Researcher: Which surface does this minibinder cover? Its target is a response regulatory domain-containing protein from Nitrososphaerota.

The target sequence is: MGKTVLVVEDDLDLIGIYREILELYDFDVKTAVNGKEGVEKFIECKPSLVIMDGDMPILDGYQAFKQIKETDKDANVVIVTGFSEFEPKNVEAIKQGLIKVISKPLGVDELIALAKKYSEISV

The 89-residue starting binder is: SLSVEEQEREAFEELRRRVRGDPRQSAVFQRHAPGLRRLMRRALEERLTRAEFLREARRIARDESRRDNMEAMLIAREAFKLVEEQRRQ

Predicted starting complex, target first:
């Protein structure tokens, strides 16, 4: 219910792994394979956390982040990238409300910790 | 241009750098480092496909717990991306 994580990633094998991990810990998972689909899924399901691939072709991950924030300024978005978190685009995204930038590969423990932290679990 | 040995070393060291900030990921990496490094070199020499590479990585990590096996596969996917980057040079 309040445990939906949206994974936006064009690598279907990586999506499969992240889905398996998150579902093992009882999160509902929605997936998107590009930034446009990511924005559409965000609007449809209002996830508690978005894990956004920053390395998708073109700058779709950062553009998708901006569109998501325009729709919901309280959206919780994390970008995962193979590039340094100190790149100017990453610094600017943080200033615009991105939660954090994570170096690839995003590990199992950190994925679960993020999902738990930003999920509003009514128990 | 770099030799296969140099390409493998550069890709492997970049991967090591990326995983050091995550204790469990680093521990899984270190347990399989020699095997993963040999697989990365083989991938460069034989131009393994992604599917072939990941199948071998799963075999290397087959005795891990389910959780650590998933970690190993996350590492392996990034390892293959680094191998592909070296192939383009």
């Amino acid at each position: 219910m309040g445990k939906t994580v949206l994974v936006v990633e064009d690598d279907l094998d990586l999506i499969g792994i992240y889905r398996e991990i998150l579902e093992l810990y009882d999160f509902d998972v929605k997936t998107a394979v590009n930034g446009k689909e990511g924005v559409e899924k965000f609007i449809e399901c209002k996830p508690s956390l978005v894990i956004m691939d920053g390395d998708m072709p073109i700058l779709d991950g950062y553009q998708a982040f901006k569109q998501i924030k325009e729709t919901d300024k309280d959206a919780n978005v994390v970008i995962v990238t193979g590039f340094s978190e100190f790149e100017p685009k990453n610094v600017e995204a943080i200033k615009q409300g991105l939660i954090k930038v994570i170096s690839k590969p995003l590990g199992v423990d950190e994925l679960i910790a993020l999902a738990k932290k930003y999920s509003e679990i009514s128990v | 241009s770099l030799s296969v040995e140099e390409q493998e070393r550069e890709a492997f060291e970049e991967l090591r750098r990326r995983v050091r900030g995550d204790p469990r990921q680093s521990a899984v990496f270190q347990r399989h480092a020699p095997g993963l490094r040999r697989l990365m070199r083989r991938a460069l020499e034989e131009r393994l496909t992604r599917a072939e590479f990941l199948r071998e990585a799963r075999r290397i990590a087959r005795d891990e717990s389910r959780r650590d096996n998933m970690e190993a596969m996350l590492i392996a996917r990034e390892a293959f991306k680094l191998v592909e980057e070296q192939r383009r040079q």

Modeller: It covers a patch of helices and loops where the target's Leu14, Ile17, Tyr18 and Ile21 offer a largely hydrophobic surface beside the stretch from Lys104 to Val108. The target's Asp11, Asp13, Glu20 and Asp109 add negative charge. All structures and outcomes here are computed predictions, untested by experiment. Each variant is compared with the baseline, meaning the best design so far.

Researcher: Does predicted binding get worse or better with aspartate in place of the binder's Glu71?

Modeller: Most likely neither, so the baseline stays. Glu71, on binder helix 4, rests against the target's Gly107 and Val108 and hydrogen-bonds to the Val108 backbone. The shorter aspartate holds no lasting contact. New hydrogen bonds may compensate, from binder Arg58 to target Tyr25 and from binder Arg66 to the target's Pro105 backbone.

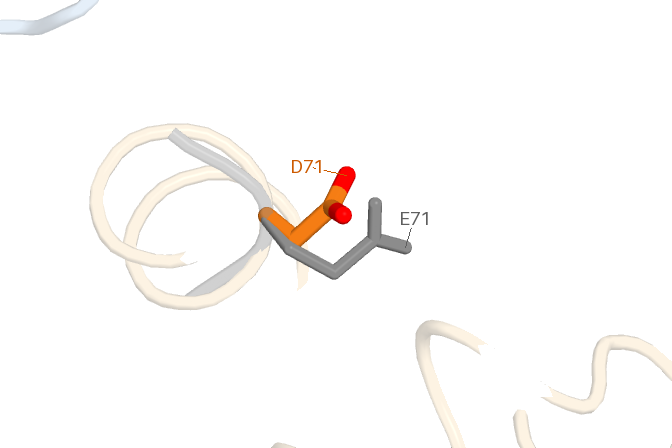
Aspartate (orange) in place of Glu71 (gray), with the old binder laid onto the new pose; target residues, blue in close-ups, are too distant to appear here. Here and below, any dashes link polar atoms that lie close in one sampled model; the description keeps to bonds found in a majority of the models.

Researcher: Would methionine in place of the binder's Arg67 improve on the baseline?

Modeller: No, it is a predicted setback. Arg67, on helix 4, forms a salt bridge with the target's Asp109. Neutral methionine cannot supply that pairing, which may explain the loss, but the variant's placement is too uncertain to describe its contacts.

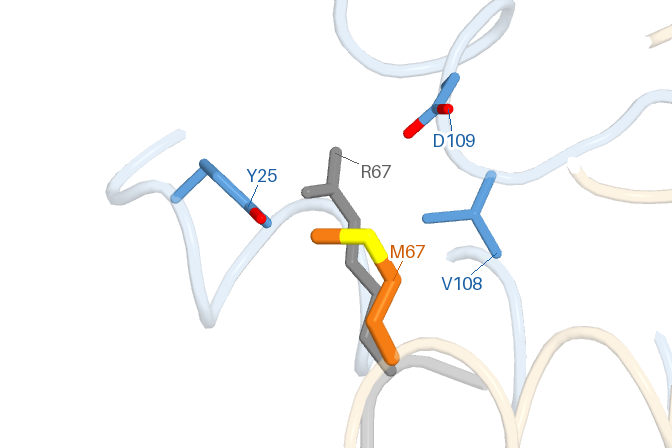
Methionine in place of Arg67, laid onto the earlier design's pose, with target Tyr25, Val108 and Asp109.

Researcher: Does tyrosine in place of Glu71 make this a better or a worse binder?

Modeller: A far worse binder, by prediction. No reliable arrangement of the complex emerges. A bulky, neutral ring may fit poorly where the binder's glutamate meets the target's Gly107 and the Val108 backbone.

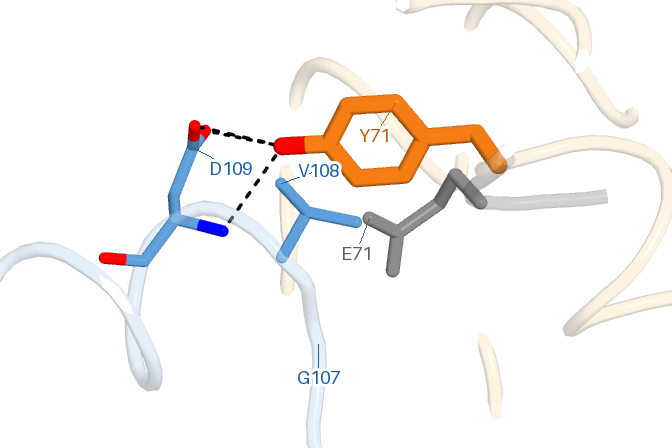
Tyrosine in place of Glu71, with target Gly107, Val108 and Asp109.

Researcher: How about tyrosine in place of the binder's Arg77: better, worse or equivalent?

Modeller: Far better in the predictions, and it becomes the baseline. Arg77, on helix 4, lies against the target's Leu14 and Ile17. Tyrosine keeps the Leu14 contact, and both touches and hydrogen-bonds to the target's Asp11. A ring tipped with a hydroxyl plausibly suits this boundary between hydrophobic and acidic surface. Packing also appears elsewhere, with binder Arg18, Leu54 and Arg66 meeting target Pro105, Asp13 and Leu24, respectively.

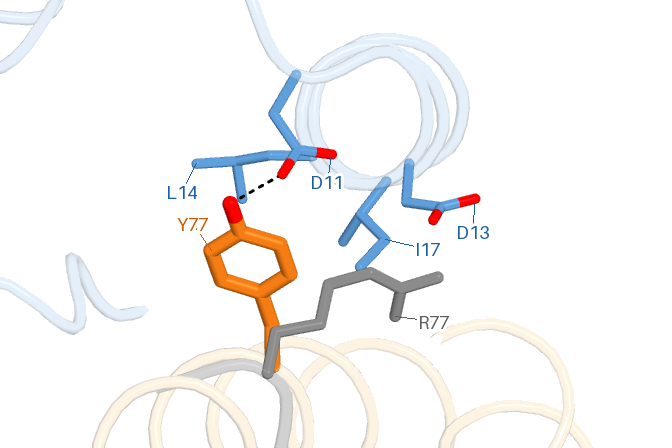
Tyrosine in place of Arg77, with target Asp11, Asp13, Leu14 and Ile17.

Researcher: Is the variant with histidine in place of the binder's Arg58 worse at binding than the baseline?

Modeller: Yes, it is predicted to be much worse. Arg58, on helix 3, has no persistent target contact in this baseline, yet with histidine the binder cannot be placed with confidence. The contacts do not explain the drop.

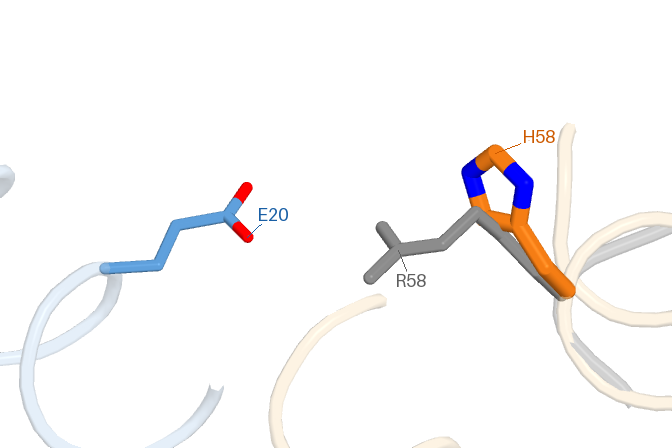
Histidine in place of Arg58, laid onto the earlier design's pose, with target Glu20.

Researcher: With glutamine in place of its Asp22, is the binder tighter or looser than the baseline?

Modeller: Looser, as modelled. Asp22 sits in a binder loop and only grazes the target's Gly107. Glutamine brushes the target's Pro105, Gly107 and Glu110, while binder Met70 gains contact with target Leu24. None of that accounts for the loss.

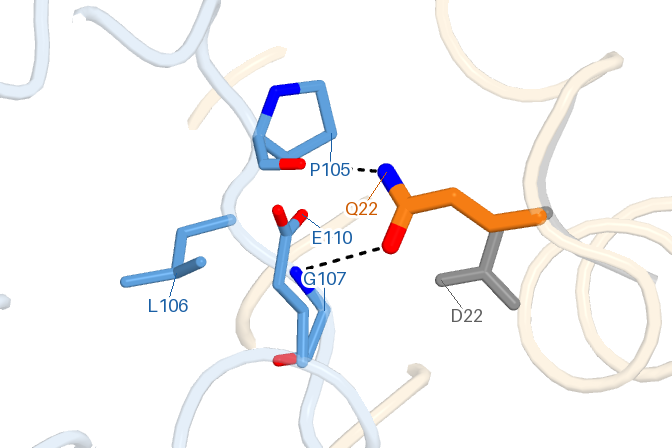
Glutamine in place of Asp22, with target Pro105, Leu106, Gly107 and Glu110.

Researcher: Does binding get worse or better with lysine in place of the binder's Glu71?

Modeller: Far worse, the predictions say. Lysine still touches the target's Val108 and gains a salt bridge with its Asp109, but loses the backbone hydrogen bond. Although binder Arg50 gains packing against target Asp13, binder Arg66 loses its salt bridge to Glu20, and binder Arg18 and Arg67 lose their packing against Pro105 and Val108. Reversing the charge seems to unsettle the wider interface.

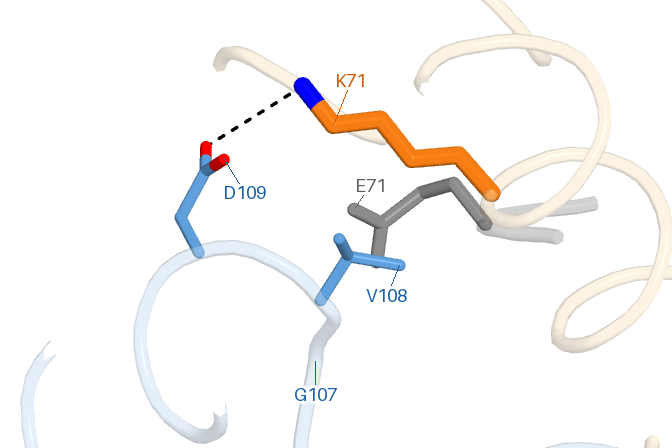
Lysine in place of Glu71, with target Gly107, Val108 and Asp109.

Researcher: Would serine in place of the binder's Arg58 be an improvement?

Modeller: No, the computed result is a setback. Neither side chain holds a consistent target contact here. Binder Leu74 loses contact with target Gly107, while binder Val19, Met70 and Glu71 gain packing against Pro105, Leu24 and Gly107, respectively. These scattered shifts offer no clear cause.

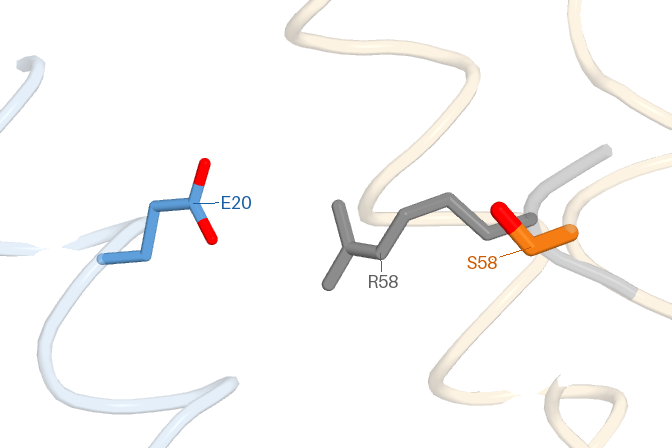
Serine in place of Arg58, with target Glu20.

Researcher: Does leucine in place of the binder's Met73 give a better or a worse design?

Modeller: Neither; predicted binding stays comparable, and methionine remains. Both side chains reach from helix 4 to the target's Ile17, suggesting that either hydrophobic shape serves. Binder Met70 also gains contact with Ile17, while binder Arg18 loses its packing against target Pro105.

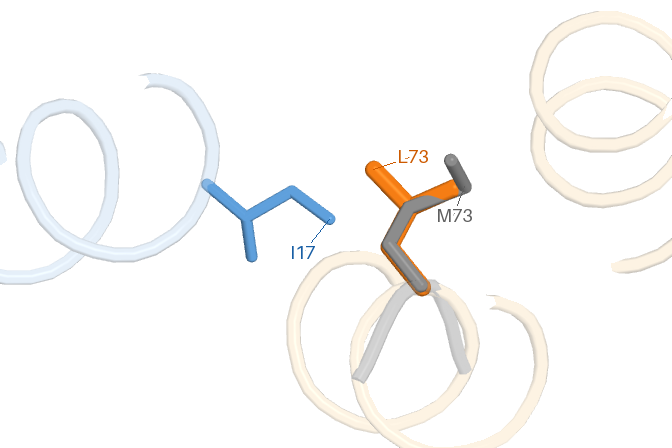
Leucine in place of Met73, with target Ile17.

Researcher: How does leucine in place of the binder's Met70 rate: better, worse or equivalent?

Modeller: Better, by prediction, so it joins Tyr77 in the baseline. Both residues sit on helix 4 against the target's Glu20 and Ile21, so the contacts alone do not explain the gain. Leucine is branched and less flexible, and may give up less freedom when it settles there.

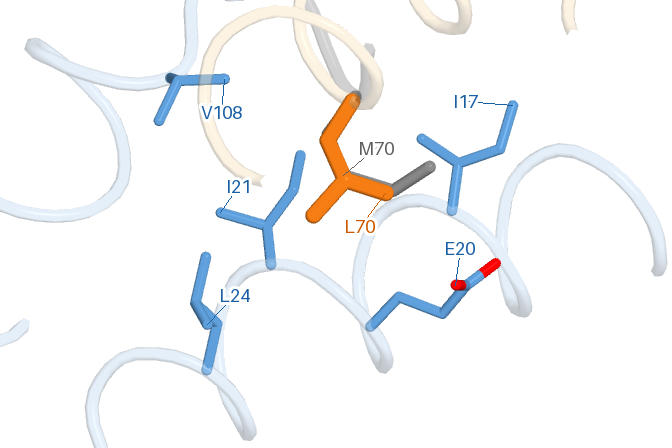
Leucine in place of Met70, with target Ile17, Glu20, Ile21, Leu24 and Val108.

Researcher: Is binding worse than the baseline's with proline in place of the binder's Arg18?

Modeller: Yes, it is expected to be worse. Arg18, on helix 1, lightly touches the target's Gly82, Lys104 and Pro105, whereas proline keeps no regular contact. Proline also lacks the backbone hydrogen used in helical hydrogen bonds, so some of the cost may come from disturbing the binder's own helix.

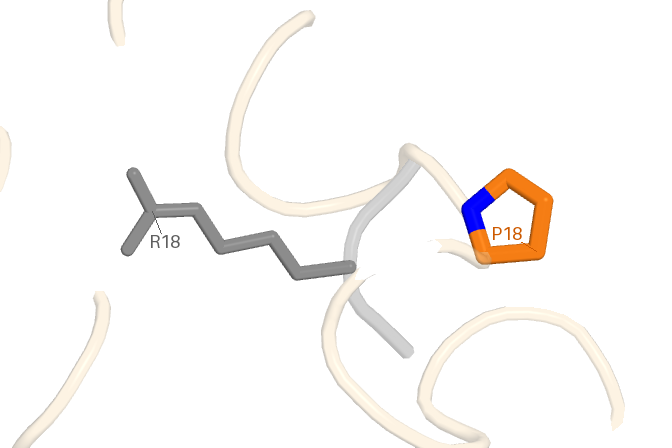
Proline in place of Arg18, with the old binder laid onto the new pose and no target residue near enough to draw.

Researcher: Does arginine in place of the binder's Leu70 make binding tighter or looser?

Modeller: Much looser, as modelled. Arginine keeps leucine's contacts with the target's Glu20 and Ile21 and adds a salt bridge to Glu20. However, binder Arg58, which pairs with Glu20 in the current baseline, loses that bridge. The change apparently just trades one bridge for another while putting a charge beside hydrophobic Ile21.

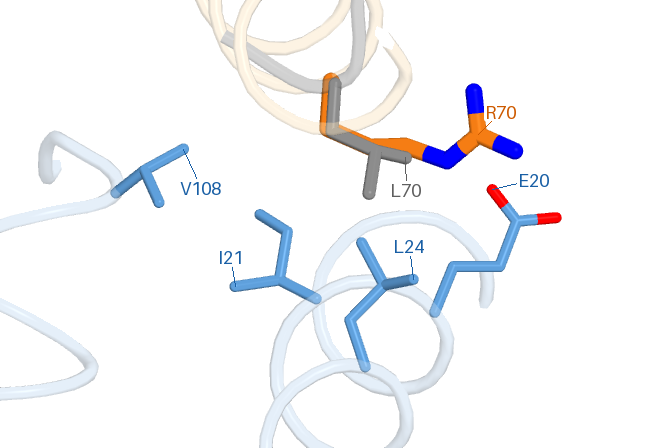
Arginine in place of Leu70, with target Glu20, Ile21, Leu24 and Val108.

Researcher: Is binding worse or better with tyrosine in place of the binder's Arg58?

Modeller: Far worse, according to the prediction. The salt bridge to the target's Glu20 disappears, and tyrosine finds no stable partner on the target. Positive charge near this acidic surface may matter, although the bridge cannot be the whole explanation: histidine and serine also fare worse against a baseline that lacks it.

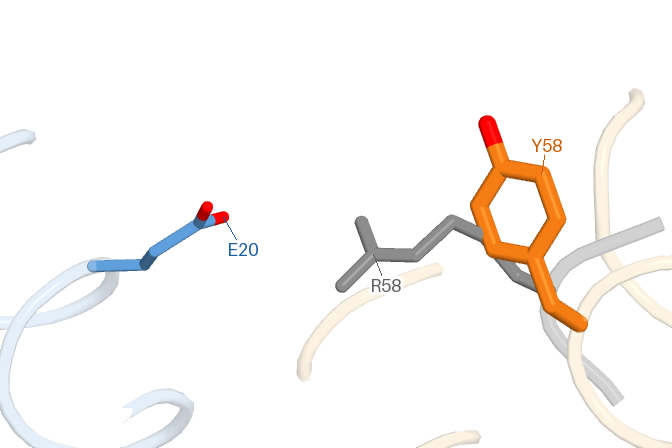
Tyrosine in place of Arg58, with target Glu20.

Researcher: Would the baseline improve with tyrosine in place of the binder's Arg24?

Modeller: No, a setback is predicted. Arg24, on helix 2, only skims the target's Asp109 in this baseline. Tyrosine lies against that aspartate, and binder Arg67 gains a hydrogen bond to target Tyr25. These additions perhaps fail to repay the loss of a positive charge near an acid.

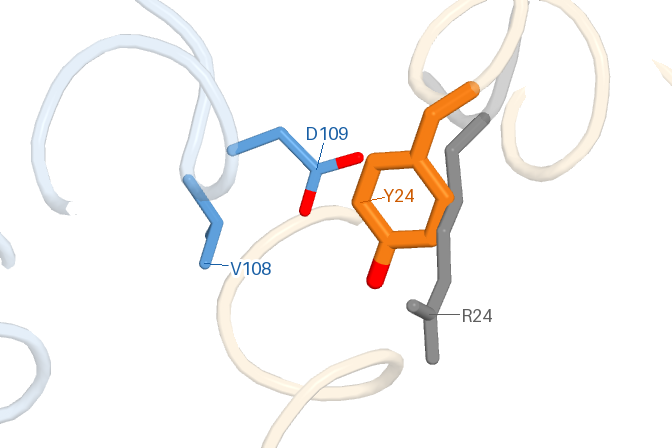
Tyrosine in place of Arg24, with target Val108 and Asp109.

Researcher: Does glutamine in place of the binder's Arg50 turn it into a better or a worse binder?

Modeller: A better binder in the predictions, and the change is carried forward. Arg50, on helix 3, forms salt bridges with the target's Asp11 and Asp13 and rests against Asp13. Glutamine hydrogen-bonds to both instead. Binder Lys81 now pairs with Asp11, and binder Arg18 gains a hydrogen bond to the target's Gly82 backbone. The smaller, neutral amide may satisfy both acids while letting the lysine approach.

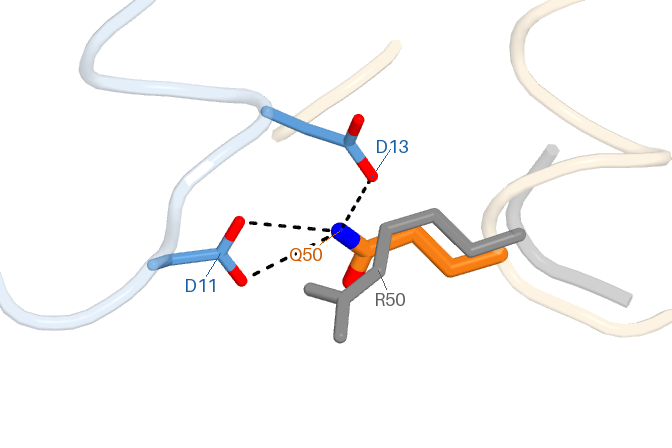
Glutamine in place of Arg50, with target Asp11 and Asp13.

Researcher: Consider tryptophan in place of the binder's Leu74: better, worse or equivalent?

Modeller: Worse, as computed. Leu74, on helix 4, nestles against the target's Ile17, Tyr18, Ile21 and Gly107. Tryptophan keeps all but Gly107 and also reaches the target's Leu106, Val108 and Leu111. Meanwhile, binder Arg18 loses its hydrogen bond to Gly82, and binder Gln25 its contact with Pro105. The large ring may gain its reach by nudging other parts of the binder away.

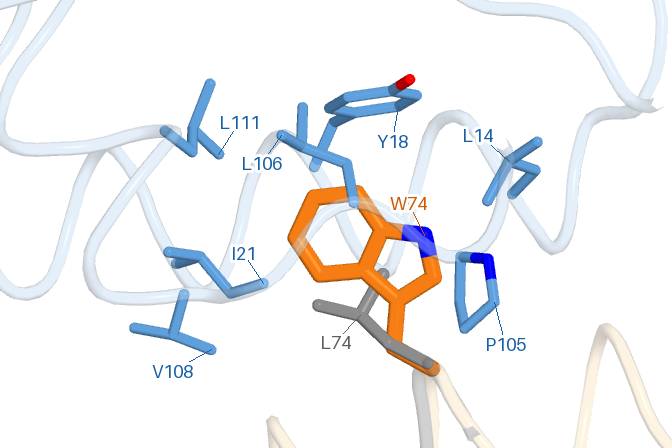
Tryptophan in place of Leu74, with target Leu14, Tyr18, Ile21, Pro105, Leu106, Val108 and Leu111.

Researcher: Is the variant with histidine in place of the binder's Tyr77 worse than the baseline?

Modeller: No, it is predicted to be about equivalent, and tyrosine stays. Histidine preserves the hydrogen bond to the target's Asp11 and the packing against Asp11 and Leu14, though binder Gln25 loses contact with target Pro105. Either ring with a hydrogen-bond donor seems to suit this spot.

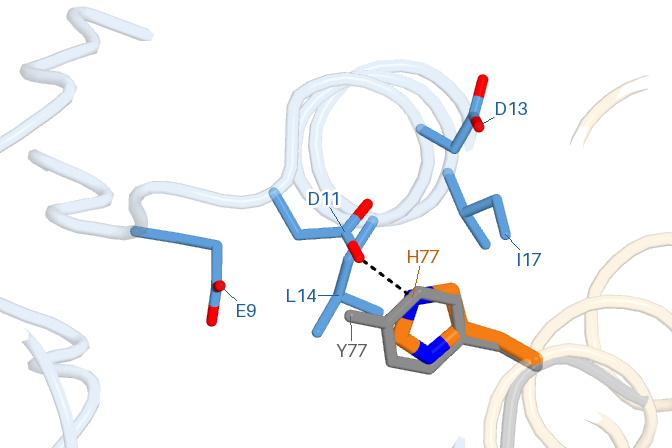
Histidine in place of Tyr77, with target Glu9, Asp11, Asp13, Leu14 and Ile17.

Researcher: Relative to the baseline, is the binder tighter or looser with alanine in place of its Leu70?

Modeller: Neither; expected affinity roughly matches, so leucine is retained. Alanine gives up contact with the target's Glu20 but still touches its Ile21. Taken with methionine and arginine, this suggests that being compact and nonpolar matters more here than covering extra surface.

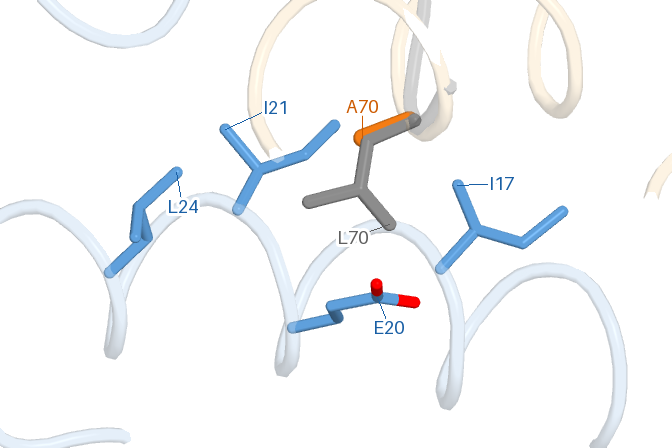
Alanine in place of Leu70, with target Ile17, Glu20, Ile21 and Leu24.

Researcher: Which design comes out best overall?

Modeller: The one with glutamine in place of Arg50, leucine in place of Met70 and tyrosine in place of Arg77. It is predicted to bind far better than the starting design, and its interface is modelled with confidence.

Its sequence is: SLSVEEQEREAFEELRRRVRGDPRQSAVFQRHAPGLRRLMRRALEERLTQAEFLREARRIARDESRRDNLEAMLIAYEAFKLVEEQRRQ

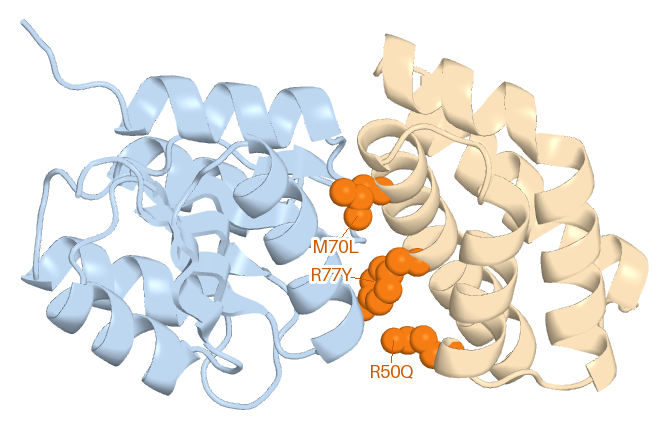
The whole final complex, with the target pale blue, the binder pale orange and the changed side chains Gln50, Leu70 and Tyr77 as orange spheres.

Researcher: What does this target want from a binder?

Modeller: The predictions favor an interface built around binder helix 4, with modestly sized nonpolar side chains over the target's Ile17, Tyr18 and Ile21. That means leucine at binder position 74, leucine or alanine at 70, and methionine or leucine at 73. At 77 they favor tyrosine or histidine, which covers the target's Leu14 while hydrogen-bonding to its Asp11. Position 71, near the target's Val108 backbone, does best with an acid.

Around that core, they favor keeping the binder's Arg58 near target Glu20, and its Arg24 and Arg67 near target Asp109. Yet opposite charge is not always the best choice: facing the target's Asp11 and Asp13, neutral glutamine at binder position 50 beats arginine.

The changes to avoid in the binder are tryptophan at 74, arginine at 70, lysine or tyrosine at 71, proline at 18 and glutamine at 22. A residue with little direct contact can still matter, and a new salt bridge or broader packing can accompany weaker predicted binding when contacts elsewhere are lost.